Student: How does a small helical binder grip a surface where oily methionine and phenylalanine side chains lie among acids and lysines? It has to cover the greasy parts without stranding charges away from water. The target is an Hpt domain-containing protein from a Bacteroidota bacterium.

Target sequence: MADNYSNKTVSNLFYLNELAKGDPDFVKEMIDIFLVDNKEEIQVLEKSIQNQDYLSIKEIAHKMKSTVAFVGIDKLIENELGEIERLTLDKSEIQKIEGLFVKVKDICQKAAEELKPKLEILEE

Starting binder, 67 residues: NSPELIALLENARKNLEEIREKQFAEVRENLTSEKLIEKELDRVAEITSDQIPYASKKLIERAEARQ

Modelled complex:
Amino acid sequence: MADNYSNKTVSNLFYLNELAKGDPDFVKEMIDIFLVDNKEEIQVLEKSIQNQDYLSIKEIAHKMKSTVAFVGIDKLIENELGEIERLTLDKSEIQKIEGLFVKVKDICQKAAEELKPKLEILEE
Amino acid sequence: NSPELIALLENARKNLEEIREKQFAEVRENLTSEKLIEKELDRVAEITSDQIPYASKKLIERAEARQ
């Protein structure tokens, strides 16, 4: 039962490894880029929700669809990102957008915590 | 622009094209509705078309910041 925790990671590097074929420096660079950029994307999205800035909410949610795919979490949150984007058109659904953001933030934070030690053990 | 960075990005572009074709094939194999297939192919194309320009921009910025 304890062994199942090691199989419940949210991120994976299958996509990056295929993209980088034979170049581990590309994998390392893209992980570091994700850690920096995703932290900023989450902060901007959270602030945009607080300010009810629906245009910014839509733009960030749309951009994140591509950036989260690099570390394999896209399938976990693509519905939430899509629904956040759609709900901005209603300009009155901020509480629903905020609820969906909770999962997006949680998954992204878990991915960051999983990837930080992998970055440390990548030599070079 | 270093030759190493240019080669890295060109290799990634080539590999992305292979990944994209595999994803297109998987969509066609696993979905039976023409409407759902079209929607999913459009999604895959949208996501993958943005990734190399994004990676190129970020890697160039990081290389410049190391100067």

Tutor: Each mutant carries replacements in the binder and is compared with the parent, the best design so far. All structures and binding outcomes here are computed, and none has been checked by experiment.

Student: Take N11D. Asn11, in the binder's first helix, hydrogen-bonds to the backbone of the target's Lys21.

Tutor: The mutant is a much poorer predicted binder, with no reliable placement on the target. Aspartate cannot donate a hydrogen bond, so it probably sets a negative charge against a backbone oxygen.

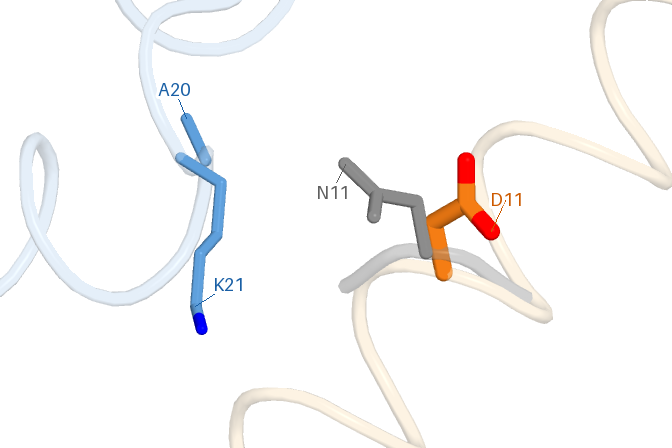
N11D beside the target's Ala20 and Lys21, with the old side chain gray, the new one orange and target residues blue. Throughout, dashed lines are the polar contacts of just the one model drawn; the description keeps to bonds found in a majority of the models.

Student: What about N15D with R62P? Asn15 hydrogen-bonds to the target's Leu19 backbone and touches Leu19 and Lys21. Arg62, in the second helix, pairs with the target's Glu29 and Asp32 and rests on Ile33.

Tutor: Binding is far less likely, by the model, and no convincing complex forms. Aspartate lacks the donor, while proline removes the charge and distorts helices. Either could be responsible.

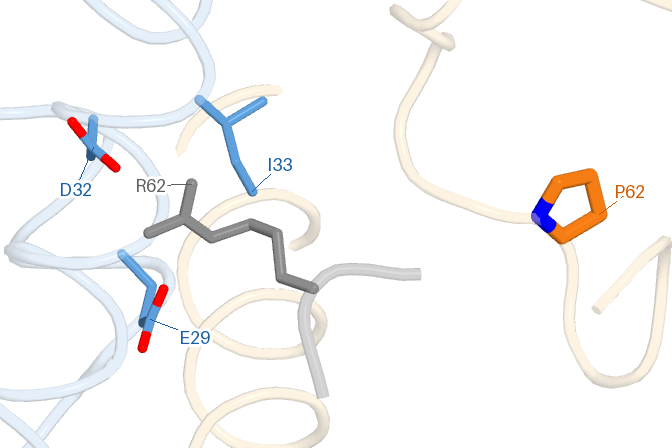
R62P overlaid on the parent's pose, near the target's Glu29, Asp32 and Ile33.

Student: And I47R with D50F? Both old residues, in the second helix, graze the target's Ser66, and Ile47 also brushes Lys65.

Tutor: The pair is predicted to boost binding, so this becomes the parent. Arg47 lies against the target's Ser66 and Ala69 and forms salt bridges with Asp74 and Glu78. Phe50 covers Lys63, Ser66 and Thr67. Elsewhere, the binder's Lys22 pairs with the target's Glu18, and some packing loosens. Added charge pairing and buried surface may both help.

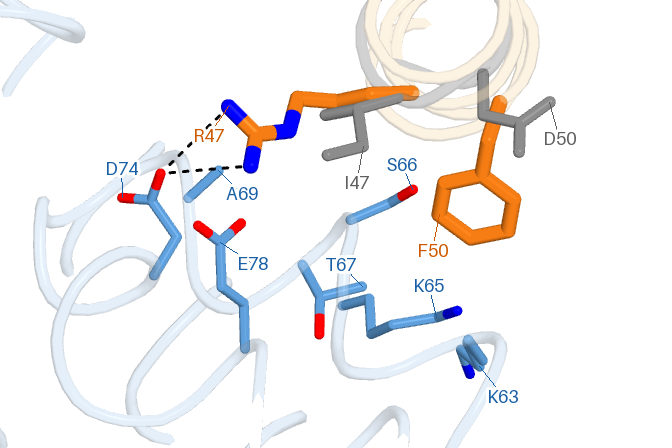
I47R and D50F among the target's Lys63, Lys65, Ser66, Thr67, Ala69, Asp74 and Glu78.

Student: What does F50T do to that ring over the target's Lys63, Ser66 and Thr67?

Tutor: It is computed to be highly unfavorable, leaving the binder's position uncertain. Threonine is presumably too small to cover the patch.

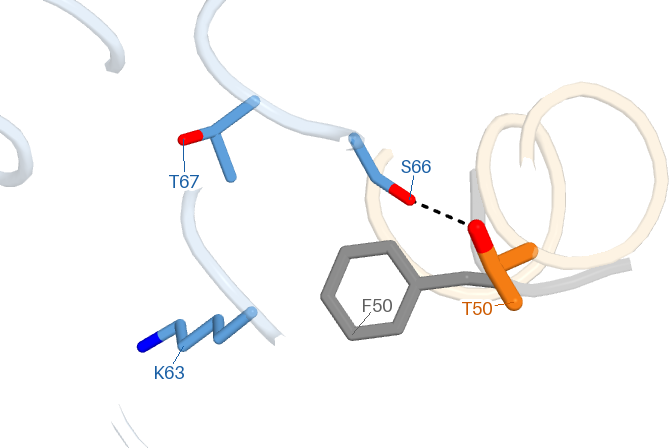
F50T by the target's Lys63, Ser66 and Thr67.

Student: How about A12S, where the first helix's alanine sits against the target's Phe26?

Tutor: Predicted binding drops sharply, and the model finds no dependable arrangement. A hydroxyl may be costly to bury beside that ring, and serine also favors helices less.

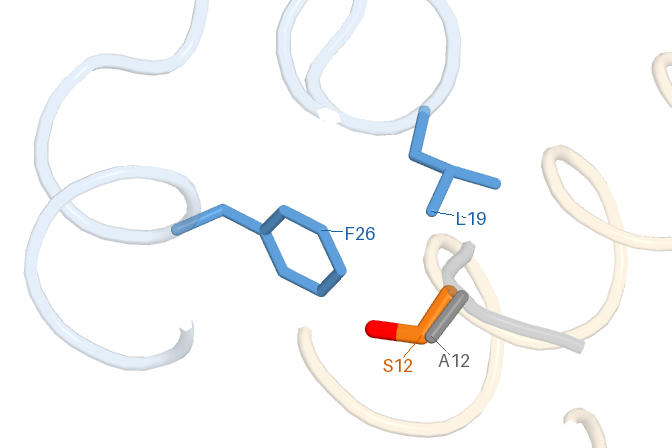
A12S near the target's Leu19 and Phe26.

Student: In T48I, the second helix's threonine only skims the target's Tyr15.

Tutor: This mutant is a better predicted binder and becomes the parent. Isoleucine hardly reaches Tyr15 either, so the contacts don't explain the gain.

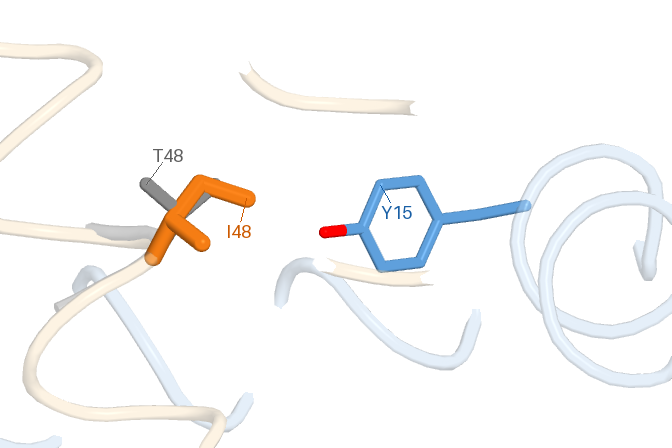
T48I beside the target's Tyr15.

Student: Then I48L, an isomer in place of that isoleucine at the edge of the target's Tyr15?

Tutor: It is predicted to destabilize the complex greatly. Leucine's contact is just as faint, and the binder's Lys58 loses its packing against the target's Asp37. Branching near the backbone, shared by threonine and isoleucine, might matter, but that is a guess.

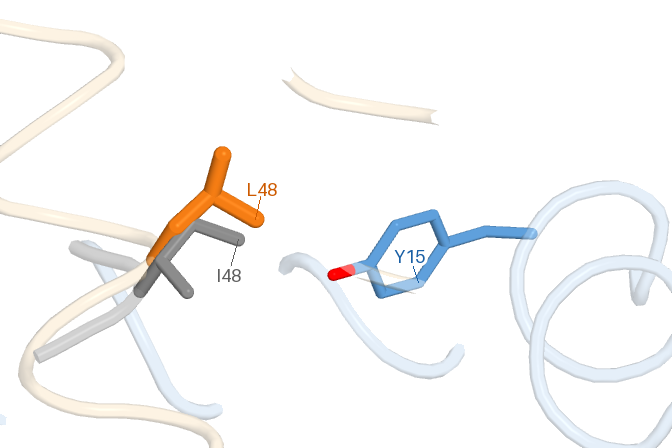
I48L beside the target's Tyr15.

Student: What of E18A? The binder's Glu18, in the first helix, forms a salt bridge with the target's Lys21.

Tutor: By the model, the mutant is much less likely to bind. Alanine makes no lasting contact, which suggests that this loop lysine needs its acidic partner.

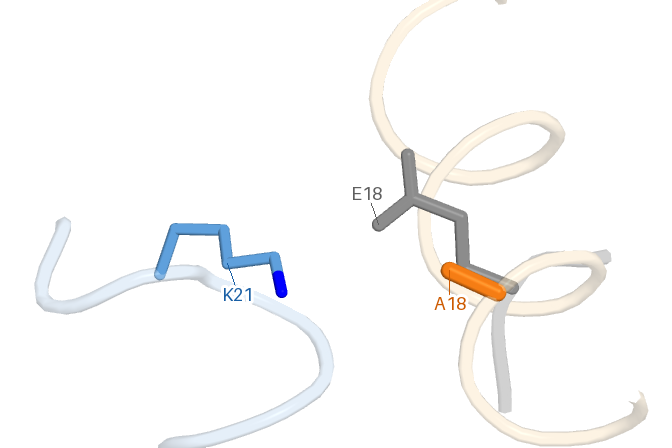
E18A facing the target's Lys21.

Student: And R47L? The arginine touches the target's Ser66 and Ala69 and pairs with Asp74 and Glu78.

Tutor: That is predicted to diminish binding severely. Leucine keeps only Ser66. The binder's Glu46 also loses a hydrogen bond to the target's His62, and its Arg43 ends up near the like-charged Lys75. The acidic patch seems to need a long, positive side chain.

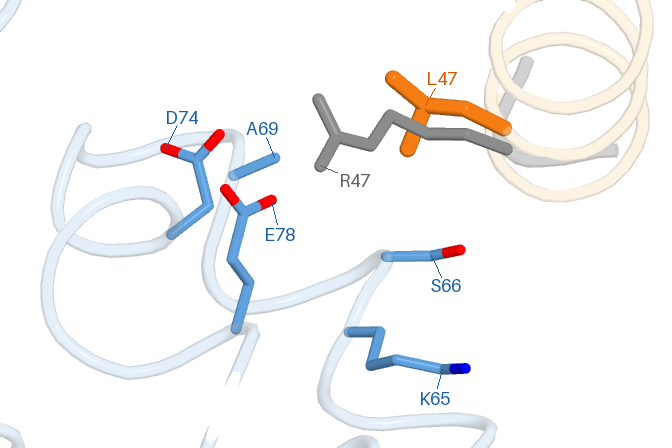
R47L with the target's Lys65, Ser66, Ala69, Asp74 and Glu78.

Student: Consider K58Y. This second-helix lysine lies along the target's Ile33 and pairs with Asp37.

Tutor: The result is a far poorer predicted binder, without a trustworthy docking. Lysine offers a greasy stem and a charged tip, whereas tyrosine probably adds awkward bulk and cannot form the salt bridge.

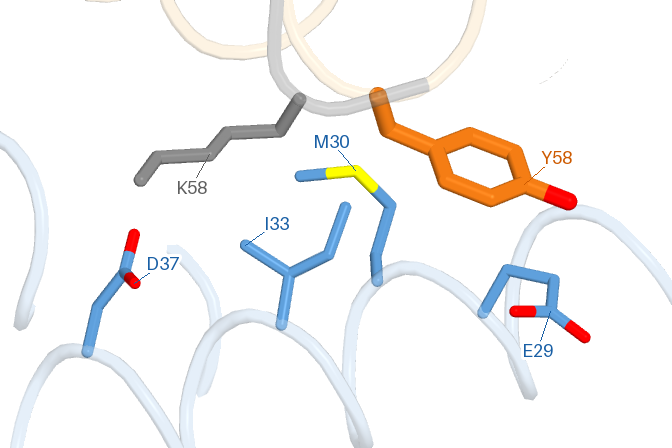
K58Y near the target's Glu29, Met30, Ile33 and Asp37.

Student: What happens with A55G? Ala55, in the second helix, just brushes the target's Met30.

Tutor: The computed effect is strongly unfavorable, and no clear binding mode emerges. Glycine may loosen the helix and leave a gap over a hydrophobic surface.

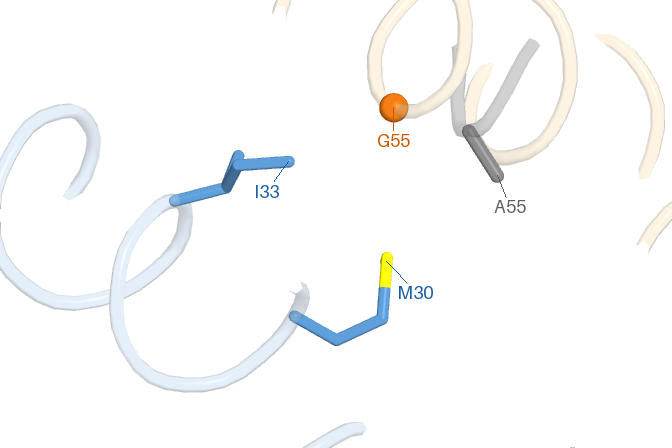
A55G by the target's Met30 and Ile33.

Student: F50D puts the original aspartate where the ring covers the target's Lys63, Ser66 and Thr67.

Tutor: Binding becomes much less likely, by the model. Asp50 hydrogen-bonds to the target's His62 but leaves the patch uncovered. Since only this position changes, the phenylalanine evidently contributes in its own right, probably through its broad surface.

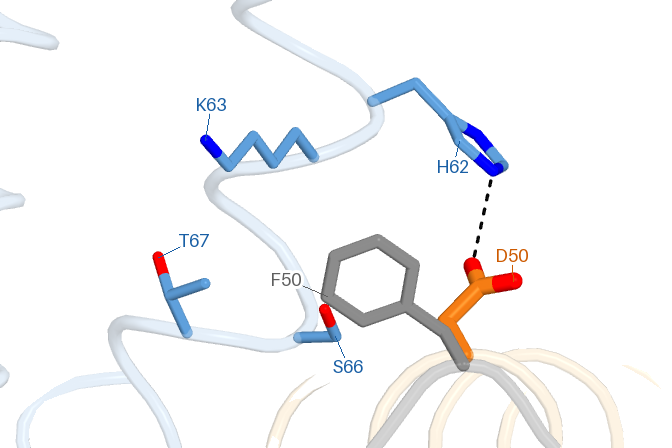
F50D among the target's His62, Lys63, Ser66 and Thr67.

Student: How does Q51L fare? Gln51 hydrogen-bonds to the target's Tyr15 and Ser66 backbone while nestling against Tyr15 and Phe70.

Tutor: It is predicted to destabilize the complex badly, with no credible placement. Leucine might suit the rings, but it cannot make the hydrogen bonds that likely fix this helix in place.

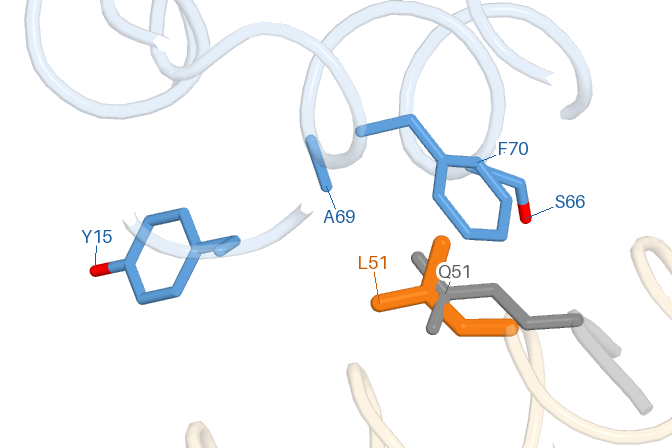
Q51L with the target's Tyr15, Ser66, Ala69 and Phe70.

Student: And I19N with Y54N? The binder's Ile19 meets the target's Tyr15, Glu18 and Leu19. Its Tyr54 lies against the target's Ile33, Thr67 and Phe70 and hydrogen-bonds to Asp37.

Tutor: Together they greatly diminish predicted binding, and the model cannot settle on a complex. Both helices probably lose hydrophobic packing, though the blame can't be divided.

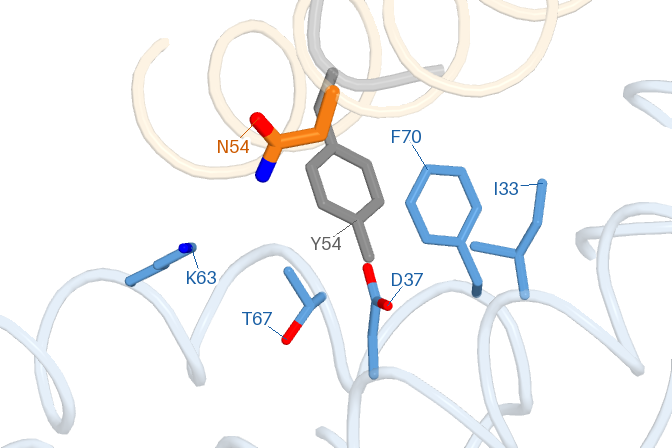
Y54N overlaid on the parent's pose, among the target's Ile33, Asp37, Lys63, Thr67 and Phe70.

Student: What about A55V, at the alanine that scarcely reaches the target's Met30?

Tutor: It is predicted to stabilize the complex and is carried forward. Valine presses against the target's Met30 and Phe70, although the binder's Ala12 and Leu16 ease off the target's Phe26 and Tyr15, respectively. The order of glycine, alanine and valine suggests a hydrophobic hollow being filled.

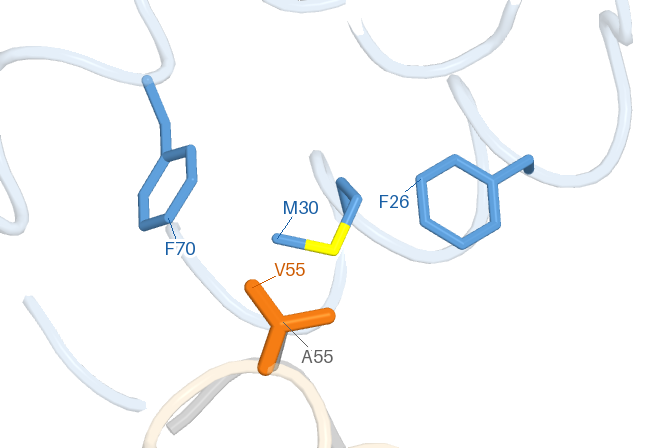
A55V beside the target's Phe26, Met30 and Phe70.

Student: With E46D, the second helix's glutamate is by now only grazing the target's His62.

Tutor: Predicted binding is essentially unchanged, and the parent stays. Aspartate brushes the target's Ser66 instead, and the binder's Ala12 regains contact with the target's Phe26. Neither acid appears to do much here.

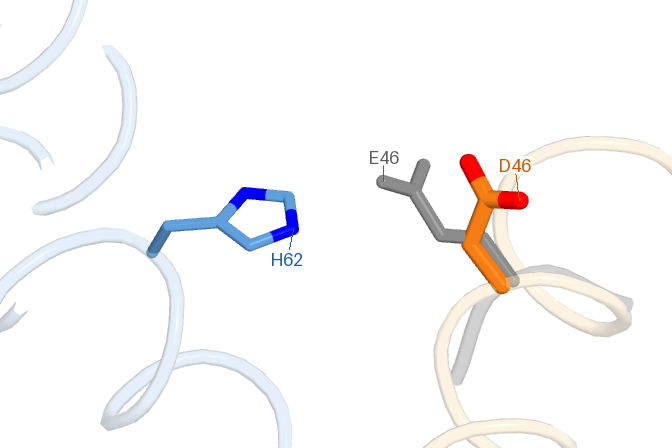
E46D near the target's His62.

Student: And K22R, where the first helix's lysine pairs with the target's Glu18?

Tutor: The mutant is about as likely to bind, by the model, so lysine remains. Arginine keeps the salt bridge and adds some packing on that glutamate. Either positive group seems adequate.

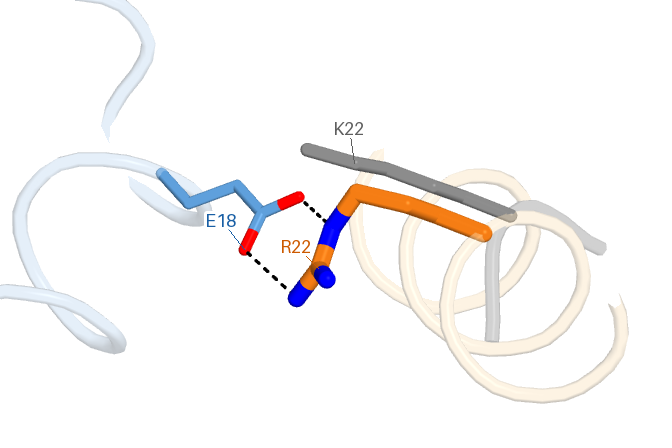
K22R facing the target's Glu18.

Student: What about A12G with F50L? Ala12 lightly touches the target's Leu19 and Phe26, while Phe50 covers its Lys63, Ser66 and Thr67.

Tutor: The combination is computed to be very unfavorable. Gly12 skims only Leu19, and Leu50 rests on His62 and Ser66. A floppier helix or poorer coverage could explain it, and the two can't be separated.

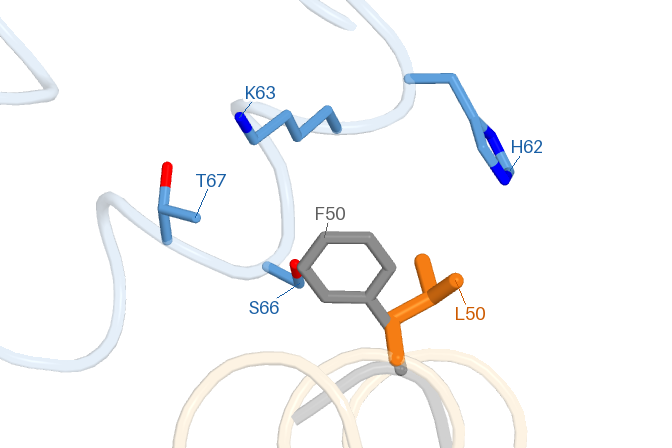
F50L among the target's His62, Lys63, Ser66 and Thr67.

Student: Which design comes out best overall?

Tutor: The one carrying I47R, T48I, D50F and A55V. It is a far better predicted binder than the start, with a confidently modelled interface.

Final sequence: NSPELIALLENARKNLEEIREKQFAEVRENLTSEKLIEKELDRVAERISFQIPYVSKKLIERAEARQ

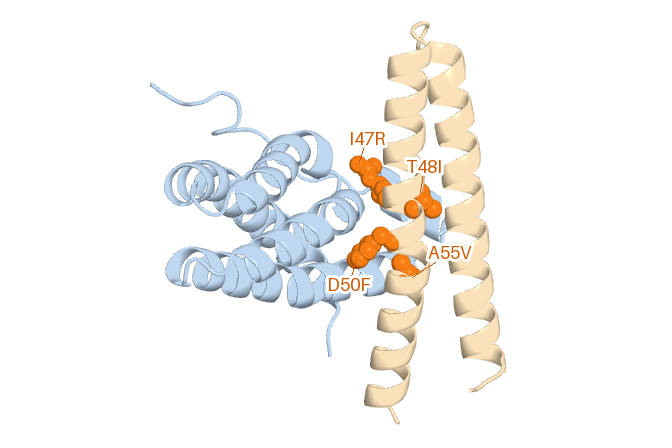
The whole final complex, with the target pale blue, the binder pale orange and side chains that differ from the start as orange spheres.

Student: So what does this target want from a binder?

Tutor: The predictions favor a hydrophobic center on the binder's second helix: Phe50 over the target's Lys63, Ser66 and Thr67, and Val55 against Met30 and Phe70. Between them, the binder's Gln51 supplies hydrogen bonds. Its Tyr54 and Ile19 also pack closely, though they are only changed together. Ala12 is preferred to serine, and Ile48 is favored for unclear reasons.

Around that center, they favor complementary charges. The binder's Arg47 meets the target's Asp74 and Glu78, its Lys58 meets Asp37, and its Glu18 meets Lys21. Lysine or arginine serves at 22, and either acid at 46. The binder's Arg43, Arg62 and Arg66 also pair with target acids, but none is tested alone.

They disfavor aspartate in place of Asn11, small polar residues at 50, glycine at 55, leucine at 48, and trading the charges at 18, 47 and 58 or the amide at 51 for hydrophobic side chains.